Interviewer: The target is Ribonuclease VapC3 from Methanocaldococcus, and the binder is a nanobody. Residues are numbered sequentially along each chain as shown.

Target sequence: MDAVIDTSVIIEIFRGNKDTLYQICDYNCKITSITVFELYCGNLKENEMIMIDSLPKLNFDDKSSKIAGNIFKKLKKEGKIPSVKDLLIASIFY

Starting binder sequence: DVQLQESGGGLVQAGGSLRLSCAASGSISDNFVLGWWRQAPGKEREFVARIILFSSTQLADSVKGRFTISIDSAENTLALQMNRLKPEDTAVYYCFAVFTDTYWGQGTQVTVSS

Predicted complex (target, then binder):
């Protein structure tokens, strides 16, 4: 079963939280390239970089970019302004 | 701290098979990544295979279809089954484990003769 794990889950893993480790091991865990960006904004240790590198990636790419732009225009017409981060992540799965 | 010890290396003719084993002093289930790297003389270390979160496996393109990585929880060991070995597989093979730190074994020599 596939699951996308977010920044907060990864940070709990970095802290050595074994309960979180055991909880996510039942899934084929993936991470978005947006979450990789968020993590690399901090100071990462070698083991943390290895763990990030090992996870399969869901990339924000040319297709995701176009989807995100179209969703932004639709929401703007409806008077809704989404968080840019949430929009970019959502467009990966569209 | 995790201590890792590799075994099962040796000399084998091309086309043959070897099974490497990696014994761990701590619970092997307490690691986010478990795997194997190798280093041939005069080359940089090269990724071979890893298991992520005890289930998902990844293999280097050069060994896909020939190598299989597995965990034996009862024996607390990580294994690398190497089939259809080629001379270019000749290297020292290192076990590694990653969670709150990165741990490496001492390495085991695999030599594949033509």
């Amino acid at each position: 079963m596939d699951a996308v794990i977010d920044t907060s889950v990864i940070i709990e893993i970095f802290r050595g939280n074994k309960d979180t480790l055991y909880q996510i091991c039942d899934y084929n865990c993936k991470i978005t390239s947006i979450t990789v960006f968020e993590l690399y904004c901090g100071n990462l240790k070698e083991n943390e970089m290895i763990m990030i590198d090992s996870l399969p990636k869901l990339n924000f790419d040319d297709k995701s970019s176009k989807i995100a732009g179209n969703i932004f225009k639709k929401l703007k017409k409806e008077g809704k302004i989404p968080s840019v981060k949430d929009l970019l992540i959502a467009s990966i799965f569209y | 701290d995790v201590q890792l010890q590799e075994s099962g290396g040796g000399l084998v003719q091309a086309g043959g098979s070897l099974r490497l084993s990696c014994a761990a002093s701590g619970s092997i289930s307490d690691n986010f990544v478990l795997g194997w790297w190798r280093q041939a003389p005069g080359k940089e270390r090269e990724f071979v295979a890893r298991i992520i979160l005890f289930s998902s496996t990844q293999l280097a393109d050069s060994v896909k279809g020939r190598f299989t990585i597995s965990i034996d929880s009862a024996e607390n060991t990580l294994a690398l089954q190497m089939n259809r070995l080629k001379p270019e597989d000749t290297a020292v093979y290192y076990c590694f484990a990653v969670f709150t730190d990165t741990y490496w074994g001492q390495g085991t020599q695999v030599t594949v003769s033509s």

Every structure and every effect discussed here is computed by a model; no experiment has checked any of them. The first candidate carries Phe32→Val/Gln58→Ser, one substitution in the first binding loop (CDR1) and one in the second (CDR2). How does it compare with the starting design?

Designer: It is predicted to bind worse, so the starting design remains the running best. Phe32 of the binder packs against Ile13, Leu21, Met51 and Leu55 of the target; Val32 keeps only Leu21 and Met51. Gln58 hydrogen-bonds through its side chain to the backbone of the target's Ser54, and Ser58 makes no lasting contact. Arg50 gains hydrogen bonds to Asp53 and Ser54, which evidently do not compensate. A likely reason is that the smaller side chains reach less of the target, though the pair cannot be split into separate effects.

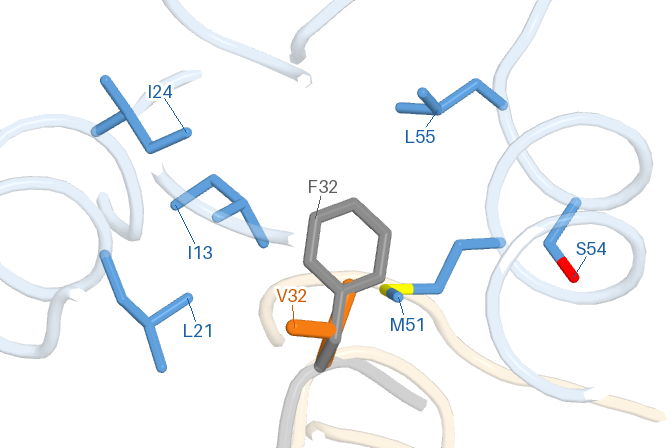
Phe32→Val in the binder, with the old side chain gray, the new one orange and target residues including Ile13, Leu21, Met51 and Leu55 blue. Here and below, any dashes link polar atoms that lie close in one sampled model; the text counts only contacts that most of the models share.

Interviewer: The next candidate changes another CDR1 residue, Ser29→Phe. What does the larger side chain do?

Designer: Predicted affinity rises, and Phe29 is carried forward in the new running best. The contacts don't explain why. Ser29 sits near the target's Leu21 and Tyr22 without settling against either, and the same is true of Phe29. The one recorded change elsewhere is a loss: the binder's Phe54 no longer packs on Leu21. Phenylalanine adds greasy, aromatic bulk at the edge of the interface, but how that would help isn't visible here.

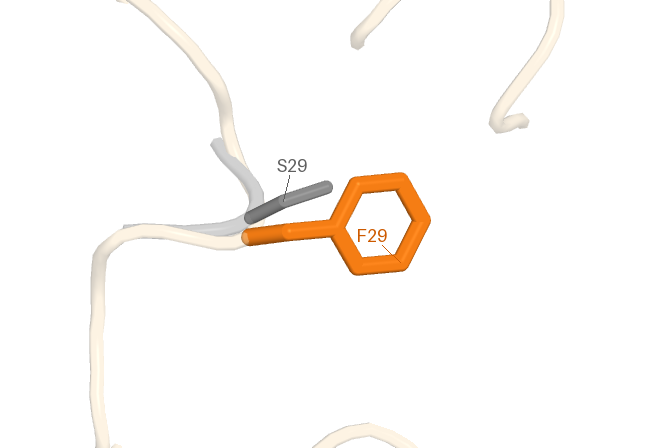
Ser29→Phe in the binder, where no target residue is close enough to be drawn.

Interviewer: On top of Phe29, the next candidate makes the CDR2 substitution Ser55→Arg. Ser55 lies close to the target's Asn28. What happens there?

Designer: The substitution is favored by the calculation, and Arg55 joins Phe29 in the running best. Ser55 makes only glancing contact with Asn28. Arg55 packs against Asp26 and Tyr27, and its side chain hydrogen-bonds to Asn28 and to the backbone of Tyr27. The probable benefit is reach: a long, polar side chain can use a polar stretch of the target that serine is too short to engage. Its positive charge may also suit the neighboring Asp26.

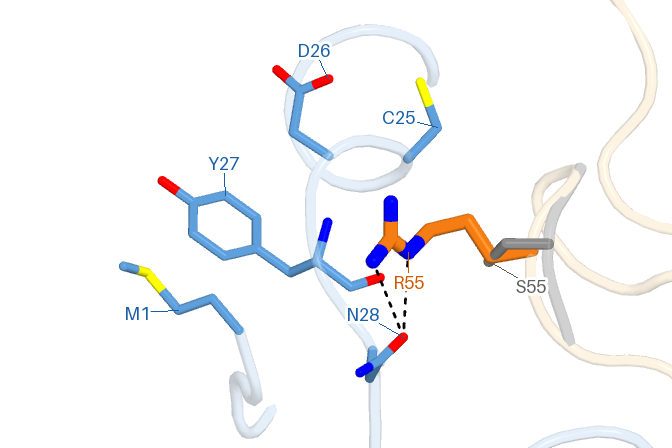
Ser55→Arg in the binder, beside the target's Asp26, Tyr27 and Asn28.

Interviewer: Back in CDR1, a candidate has Asn31→Leu, trading a polar side chain for a greasy one near the target's Leu21. Does that matter?

Designer: It is predicted to be neutral, so the running best keeps Asn31. Neither Asn31 nor Leu31 does more than brush Leu21. Phe96 of the binder gains packing on the target's Ile50, without any visible payoff. The simplest inference is that residue 31 sits too far out for its polarity to count for much.

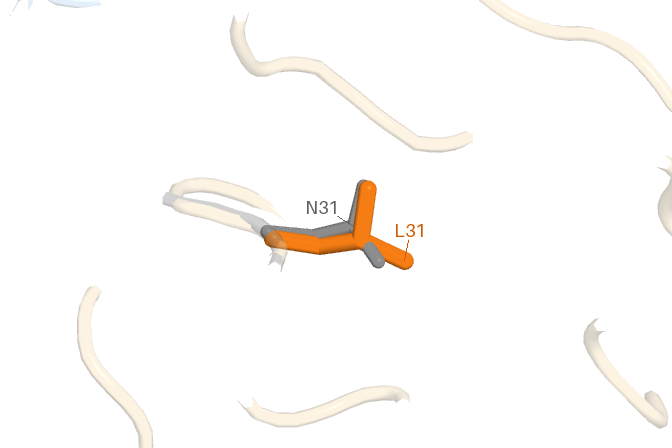
Asn31→Leu in the binder, where no target residue is close enough to be drawn.

Interviewer: Arg50 in CDR2 packs against the target's Ser54. The next candidate has Arg50→Pro. What does the model say?

Designer: The change is predicted to impair binding, and the running best stands. Pro50 still packs on Ser54, so the direct contact survives. The losses are nearby in CDR2: Leu53 leaves Cys29, Phe54 leaves Cys25, and Gln58 drops its hydrogen bond to the backbone of Ser54. Trp37, Ile52 and Leu53 pick up new packing on Ile50, Leu55 and Leu21 respectively. Proline is rigid and uncharged, so it may disturb the loop as well as remove arginine's charge.

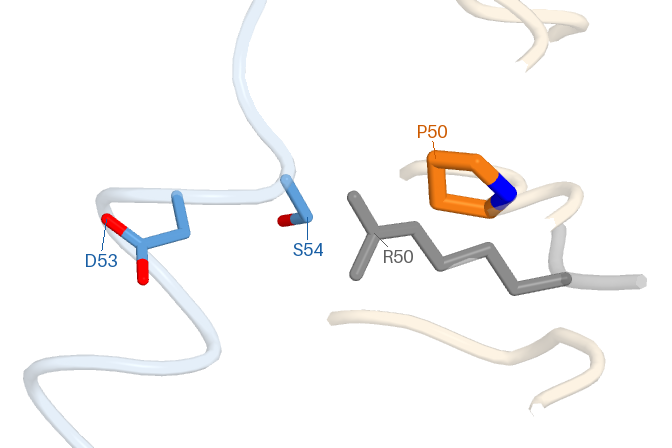
Arg50→Pro in the binder, next to the target's Asp53 and Ser54.

Interviewer: Now position 32 again, this time with Phe32→Leu alone. Leucine is also hydrophobic. Is that enough?

Designer: Predicted affinity falls by a large margin, and Phe32 stays. Leu32 packs on Leu21 and Met51 but gives up Ile13 and Leu55. Val33 and Ile52 of the binder gain packing on Met51 and Leu55, while Arg55 loses its hydrogen bond to the backbone of Tyr27. Being hydrophobic seems not to suffice here; leucine lacks the size and flat aromatic ring that let phenylalanine touch all four residues.

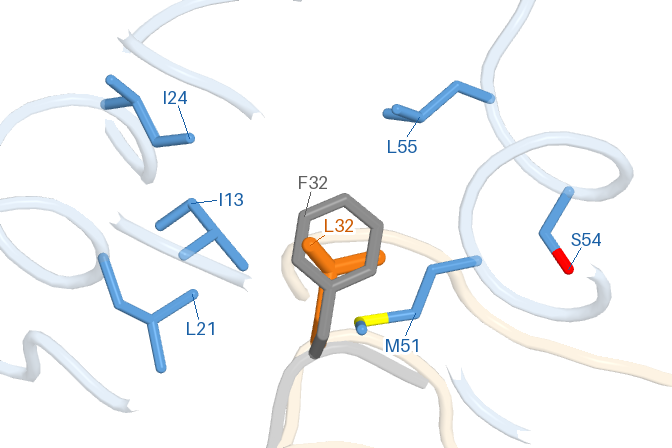
Phe32→Leu in the binder, with the target's Ile13, Leu21, Met51 and Leu55 among the residues drawn.

Interviewer: The next candidate tries a longer, flexible side chain at the same place, Phe32→Met. How does it do?

Designer: The calculation disfavors it, though less severely than leucine, and the running best is unchanged. Met32 holds on to Leu21, Met51 and Leu55 and loses only Ile13. Val33 gains packing on Met51 and Ser54, and Arg50 gains a hydrogen bond to Ser54. The extra length probably recovers some of phenylalanine's coverage, but not all of its value.

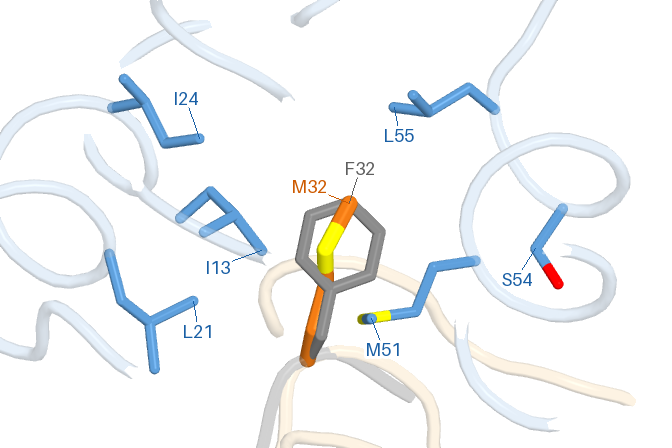
Phe32→Met in the binder, with the target's Ile13, Leu21, Met51 and Leu55 among the residues drawn.

Interviewer: One candidate combines two positions, Phe32→Val/Phe99→Arg. Phe99 is in the third loop, CDR3, and packs on the target's Ile13, Gly16 and Leu21. What is the result?

Designer: The pair is predicted to be strongly deleterious, so neither substitution is kept. The model cannot place this candidate on the target with any confidence, which means there are no new contacts to interpret. What is at stake is clear from the running best: both phenylalanines pack on Ile13 and Leu21. Replacing one with a smaller residue and the other with a charged one plausibly strips that greasy patch of its partners, but the shares of blame can't be assigned.

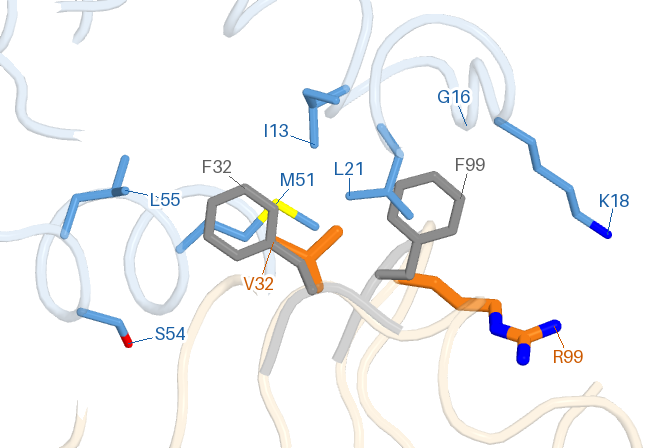
Phe32→Val/Phe99→Arg in the binder, around the target's Ile13, Gly16, Leu21 and Met51.

Interviewer: Another double substitution is Leu34→Val/Ile52→Val. Ile52 packs on the target's Ser54, while Leu34 has no lasting contact. Does trimming both make a difference?

Designer: Essentially none is predicted, and the running best retains Leu34 and Ile52. Val52 still packs on Ser54, and Val34, like Leu34, touches nothing steadily. Valine is only slightly smaller than either original and equally hydrophobic, which fits the flat result.

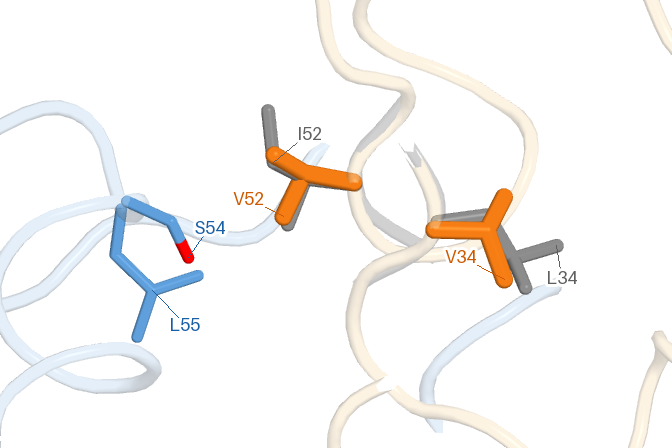
Leu34→Val/Ile52→Val in the binder, near the target's Ser54 and Leu55.

Interviewer: Asp30 in CDR1 forms a salt bridge with the target's Lys18 and a hydrogen bond to Tyr22. The next candidate has Asp30→Tyr. Can an aromatic ring take over?

Designer: It is predicted to bind worse, so Asp30 remains. Tyr30 packs on both Lys18 and Tyr22, and the backbone of Phe29 gains a hydrogen bond to Tyr22. The salt bridge is gone, however, as is Asp30's own hydrogen bond. The likely lesson is charge: a negative side chain answers a positive lysine in a way that a neutral ring does not.

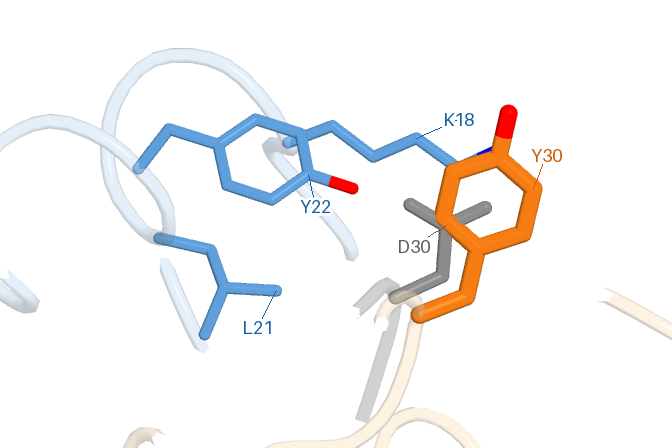
Asp30→Tyr in the binder, beside the target's Lys18 and Tyr22.

Interviewer: Ile52→Val returns with a different partner, Ser56→Asn, also in CDR2. Ser56 has no lasting contact with the target. How does the pair fare?

Designer: This one is predicted to improve binding, and both Val52 and Asn56 enter the running best alongside Phe29 and Arg55. Val52 keeps its predecessor's packing on Ser54, Asn56 comes near Pro56 of the target without a firm contact, and Val33 now packs on Met51. These modest changes don't fully account for the gain. Ile52→Val made no difference beside Leu34→Val, which hints that Asn56 matters, but Ser56→Asn is never tested alone.

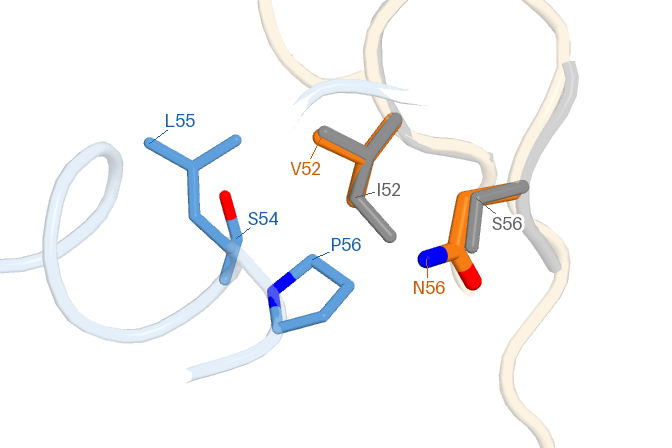
Ile52→Val/Ser56→Asn in the binder, near the target's Ser54, Leu55 and Pro56.

Interviewer: Against that updated running best, the next candidate has Phe99→Gly, removing the CDR3 side chain altogether. What follows?

Designer: Predicted affinity falls sharply, and Phe99 is retained. Gly99 preserves the hydrogen bond from its backbone to Asn47, but all the packing on Ile13, Gly16 and Leu21 disappears. Around it, Phe32 loses Leu21 and Leu55, and Asp30 loses its hydrogen bond to Tyr22, while Leu53 and Val52 pick up some hydrophobic contact. Since the backbone bond survives, the missing aromatic side chain is the likeliest cause.

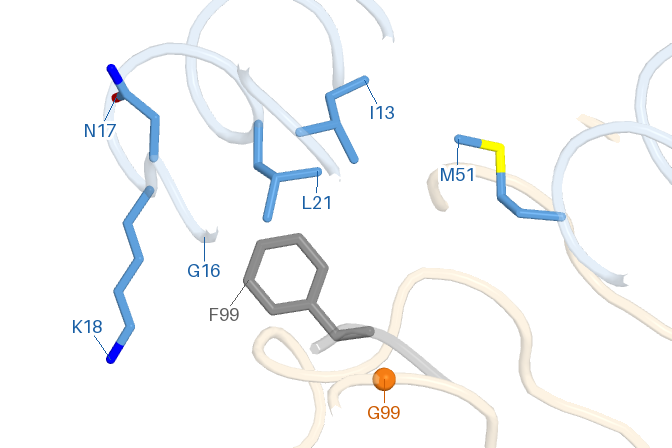
Phe99→Gly in the binder, facing the target's Ile13, Gly16 and Leu21.

Interviewer: The next candidate is Phe32→Glu/Arg55→Tyr, placing a negative charge in CDR1 and an aromatic ring in CDR2. What does the model predict?

Designer: A much weaker binder, so the running best holds. Glu32 stays against Ile13, Leu21 and Met51 but loses Leu55. Tyr55 packs on Asp26, Tyr27 and Asn28, and its side chain hydrogen-bonds to the backbone of Asp26. Elsewhere, Arg50 loses its packing on Ser54 and Gln58 its hydrogen bond there. A charged group set among greasy residues is a plausible culprit, and Tyr55 looks well engaged, yet the pair doesn't isolate either effect.

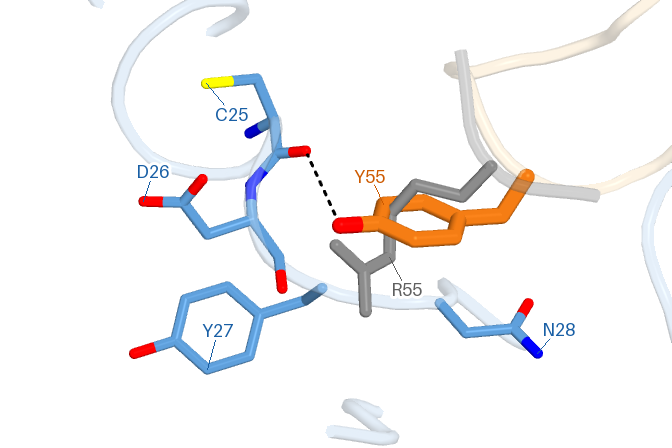
Arg55→Tyr, from the candidate with Phe32→Glu/Arg55→Tyr, beside the target's Asp26, Tyr27 and Asn28.

Interviewer: Arg50 is revisited with Arg50→Ser, a small polar replacement. Does it keep the link to the target's Ser54?

Designer: It does, and still the substitution is predicted to be highly deleterious; Arg50 stays. Ser50 packs on Ser54 and its side chain hydrogen-bonds to that residue's backbone. The damage appears farther away: Asp30 loses its packing on Lys18 and its hydrogen bond to Tyr22, and Val33 loses Met51. Local contact therefore doesn't explain the drop. As with proline, the size and positive charge of arginine are gone, which may be what counts.

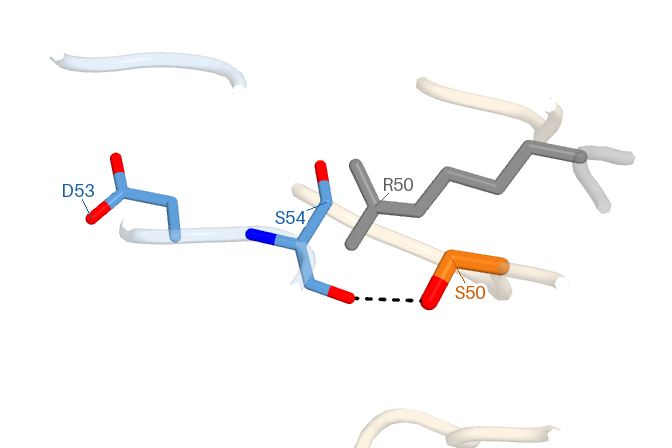
Arg50→Ser in the binder, next to the target's Asp53 and Ser54.

Interviewer: Methionine comes back at position 32, now with a neighbor: Asn31→Phe/Phe32→Met. Is the outcome any different from methionine alone?

Designer: Yes, the pair is predicted to be neutral, though it earns no place in the running best. Met32 again misses only Ile13. Phe31 has no steady contact, but Phe54 gains packing on Leu21 and Tyr22, and the backbone of Phe29 hydrogen-bonds to Tyr22 as Asp30 loses its own bond there. The added packing may offset the loss of Phe32. The comparison isn't clean, because methionine alone was tried before Val52 and Asn56 were present.

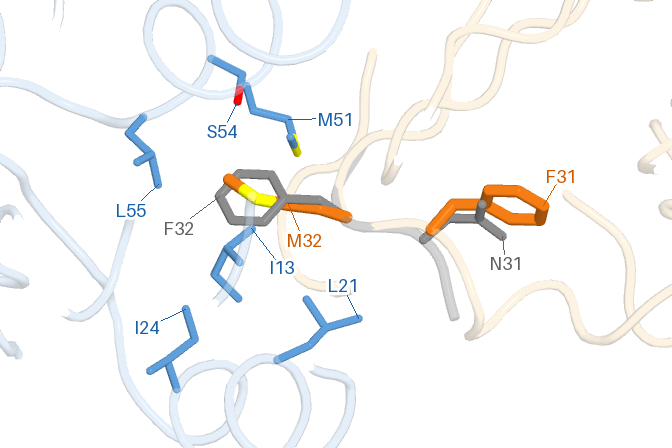
Asn31→Phe/Phe32→Met in the binder, with the target's Ile13, Leu21, Met51 and Leu55 among the residues drawn.

Interviewer: What about cutting position 32 right back, with Phe32→Ala?

Designer: The model predicts a severe loss of affinity, and Phe32 remains. Ala32 touches only Met51, leaving Ile13, Leu21 and Leu55 without their partner. Val98 in CDR3 also loses its packing on Ile50 and Met51, and Arg55 its hydrogen bond to Asn28. Alanine is probably just too small to fill the space.

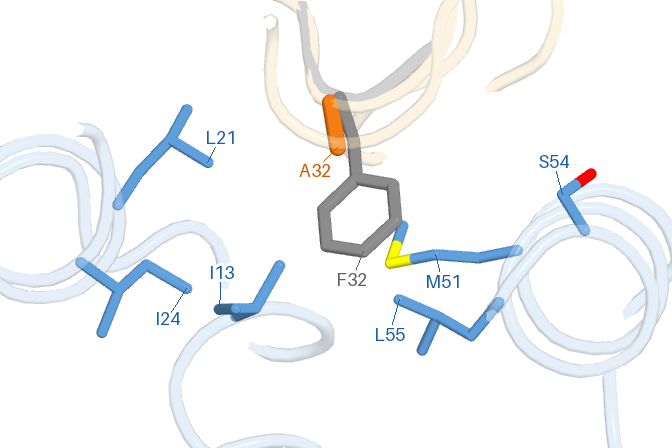
Phe32→Ala in the binder, with the target's Ile13, Leu21, Met51 and Leu55 among the residues drawn.

Interviewer: Position 55 now carries arginine. The next candidate has Arg55→Asn, shorter and uncharged. Does it hold up?

Designer: It is predicted to bind about equally well, so the running best keeps Arg55. Asn55 gives up the packing on Asp26 and Tyr27 and the bond to Asn28, but its side chain hydrogen-bonds to the backbone of Cys25 and Tyr27. It seems that polar bonding to this segment can stand in for arginine's length and charge.

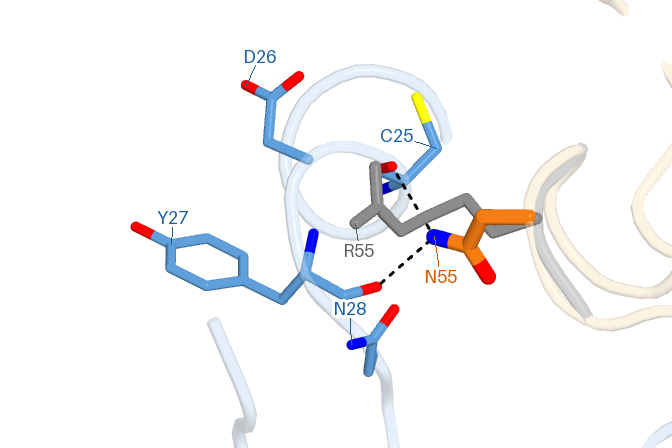
Arg55→Asn in the binder, beside the target's Cys25, Asp26, Tyr27 and Asn28.

Interviewer: Another pair spans two loops, Val52→Gly in CDR2 and Thr100→Val in CDR3. The backbone of Thr100 hydrogen-bonds to the target's Asn47. What changes?

Designer: Binding is predicted to suffer badly, and neither substitution is adopted. The whole binder shifts on the target. Gly52 barely reaches Ser54, Val100 lies near Asn47 without the hydrogen bond, and Asp30 loses every contact with Lys18 and Tyr22. Losing a hydrophobic side chain at 52 may contribute, but with two substitutions and a moved pose, no single cause can be named.

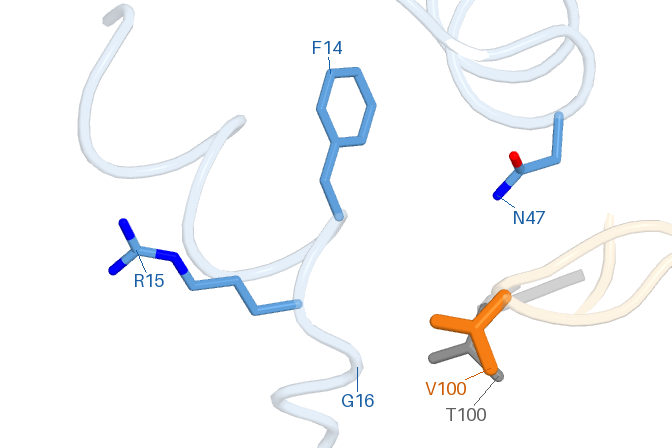
Thr100→Val, from the candidate with Val52→Gly/Thr100→Val, near the target's Phe14, Arg15, Gly16 and Asn47.

Interviewer: And Arg55→Gly, which leaves no side chain at that position?

Designer: It is predicted to be deleterious, so Arg55 stays. Gly55 has no steady contact with the target, and everything arginine does at Asp26, Tyr27 and Asn28 is lost. Asparagine held its ground here and glycine does not, which suggests that a side chain able to hydrogen-bond is what matters.

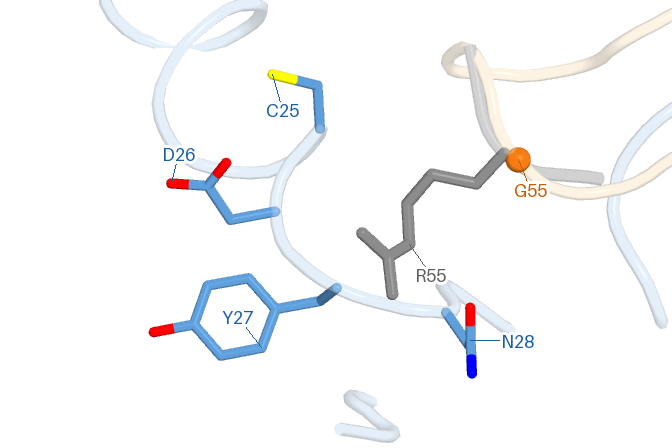
Arg55→Gly in the binder, beside the target's Asp26, Tyr27 and Asn28.

Interviewer: Which design stands as the overall best, and how far has it come?

Designer: The best is the candidate that introduced Val52 and Asn56 on top of Phe29 and Arg55. Its predicted improvement over the starting design is large.

Final binder sequence: DVQLQESGGGLVQAGGSLRLSCAASGSIFDNFVLGWWRQAPGKEREFVARIVLFRNTQLADSVKGRFTISIDSAENTLALQMNRLKPEDTAVYYCFAVFTDTYWGQGTQVTVSS

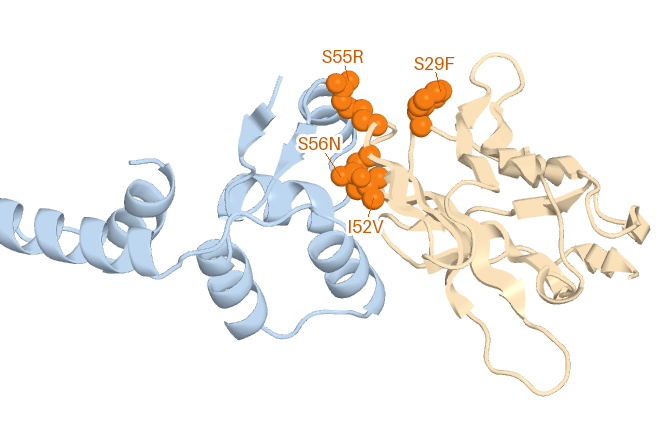
The whole final complex, with the target pale blue, the binder pale orange and the side chains that differ from the start shown as orange spheres.

Interviewer: What, then, does this target want from a binder?

Designer: The predictions favor aromatic side chains against the greasy patch of Ile13, Leu21, Met51 and Leu55. Phenylalanine at 32 is never bettered: leucine, methionine and alanine alone all lose, and only methionine paired with Phe31 breaks even. Phe99 matters too, as glycine shows. Charge in this patch looks risky, though Glu32 and Arg99 were each tested only in pairs.

Around the patch, polar partners are favored. Asp30 suits Lys18, and Arg50 beside Ser54 outperforms both proline and serine. Position 55 needs a side chain that can hydrogen-bond to residues 25 to 28: arginine and asparagine serve, glycine does not, and tyrosine remains unresolved. Phe29 helps for reasons the contacts don't show.

Position 52 accepts isoleucine or valine; glycine there failed only in company with Val100. Asn56 is promising but unproven by itself. Position 31 tolerates change. Leu53, Phe54, Gln58 and Val98 also contact the target, but none was tested alone, so keeping them is caution rather than a demonstrated rule.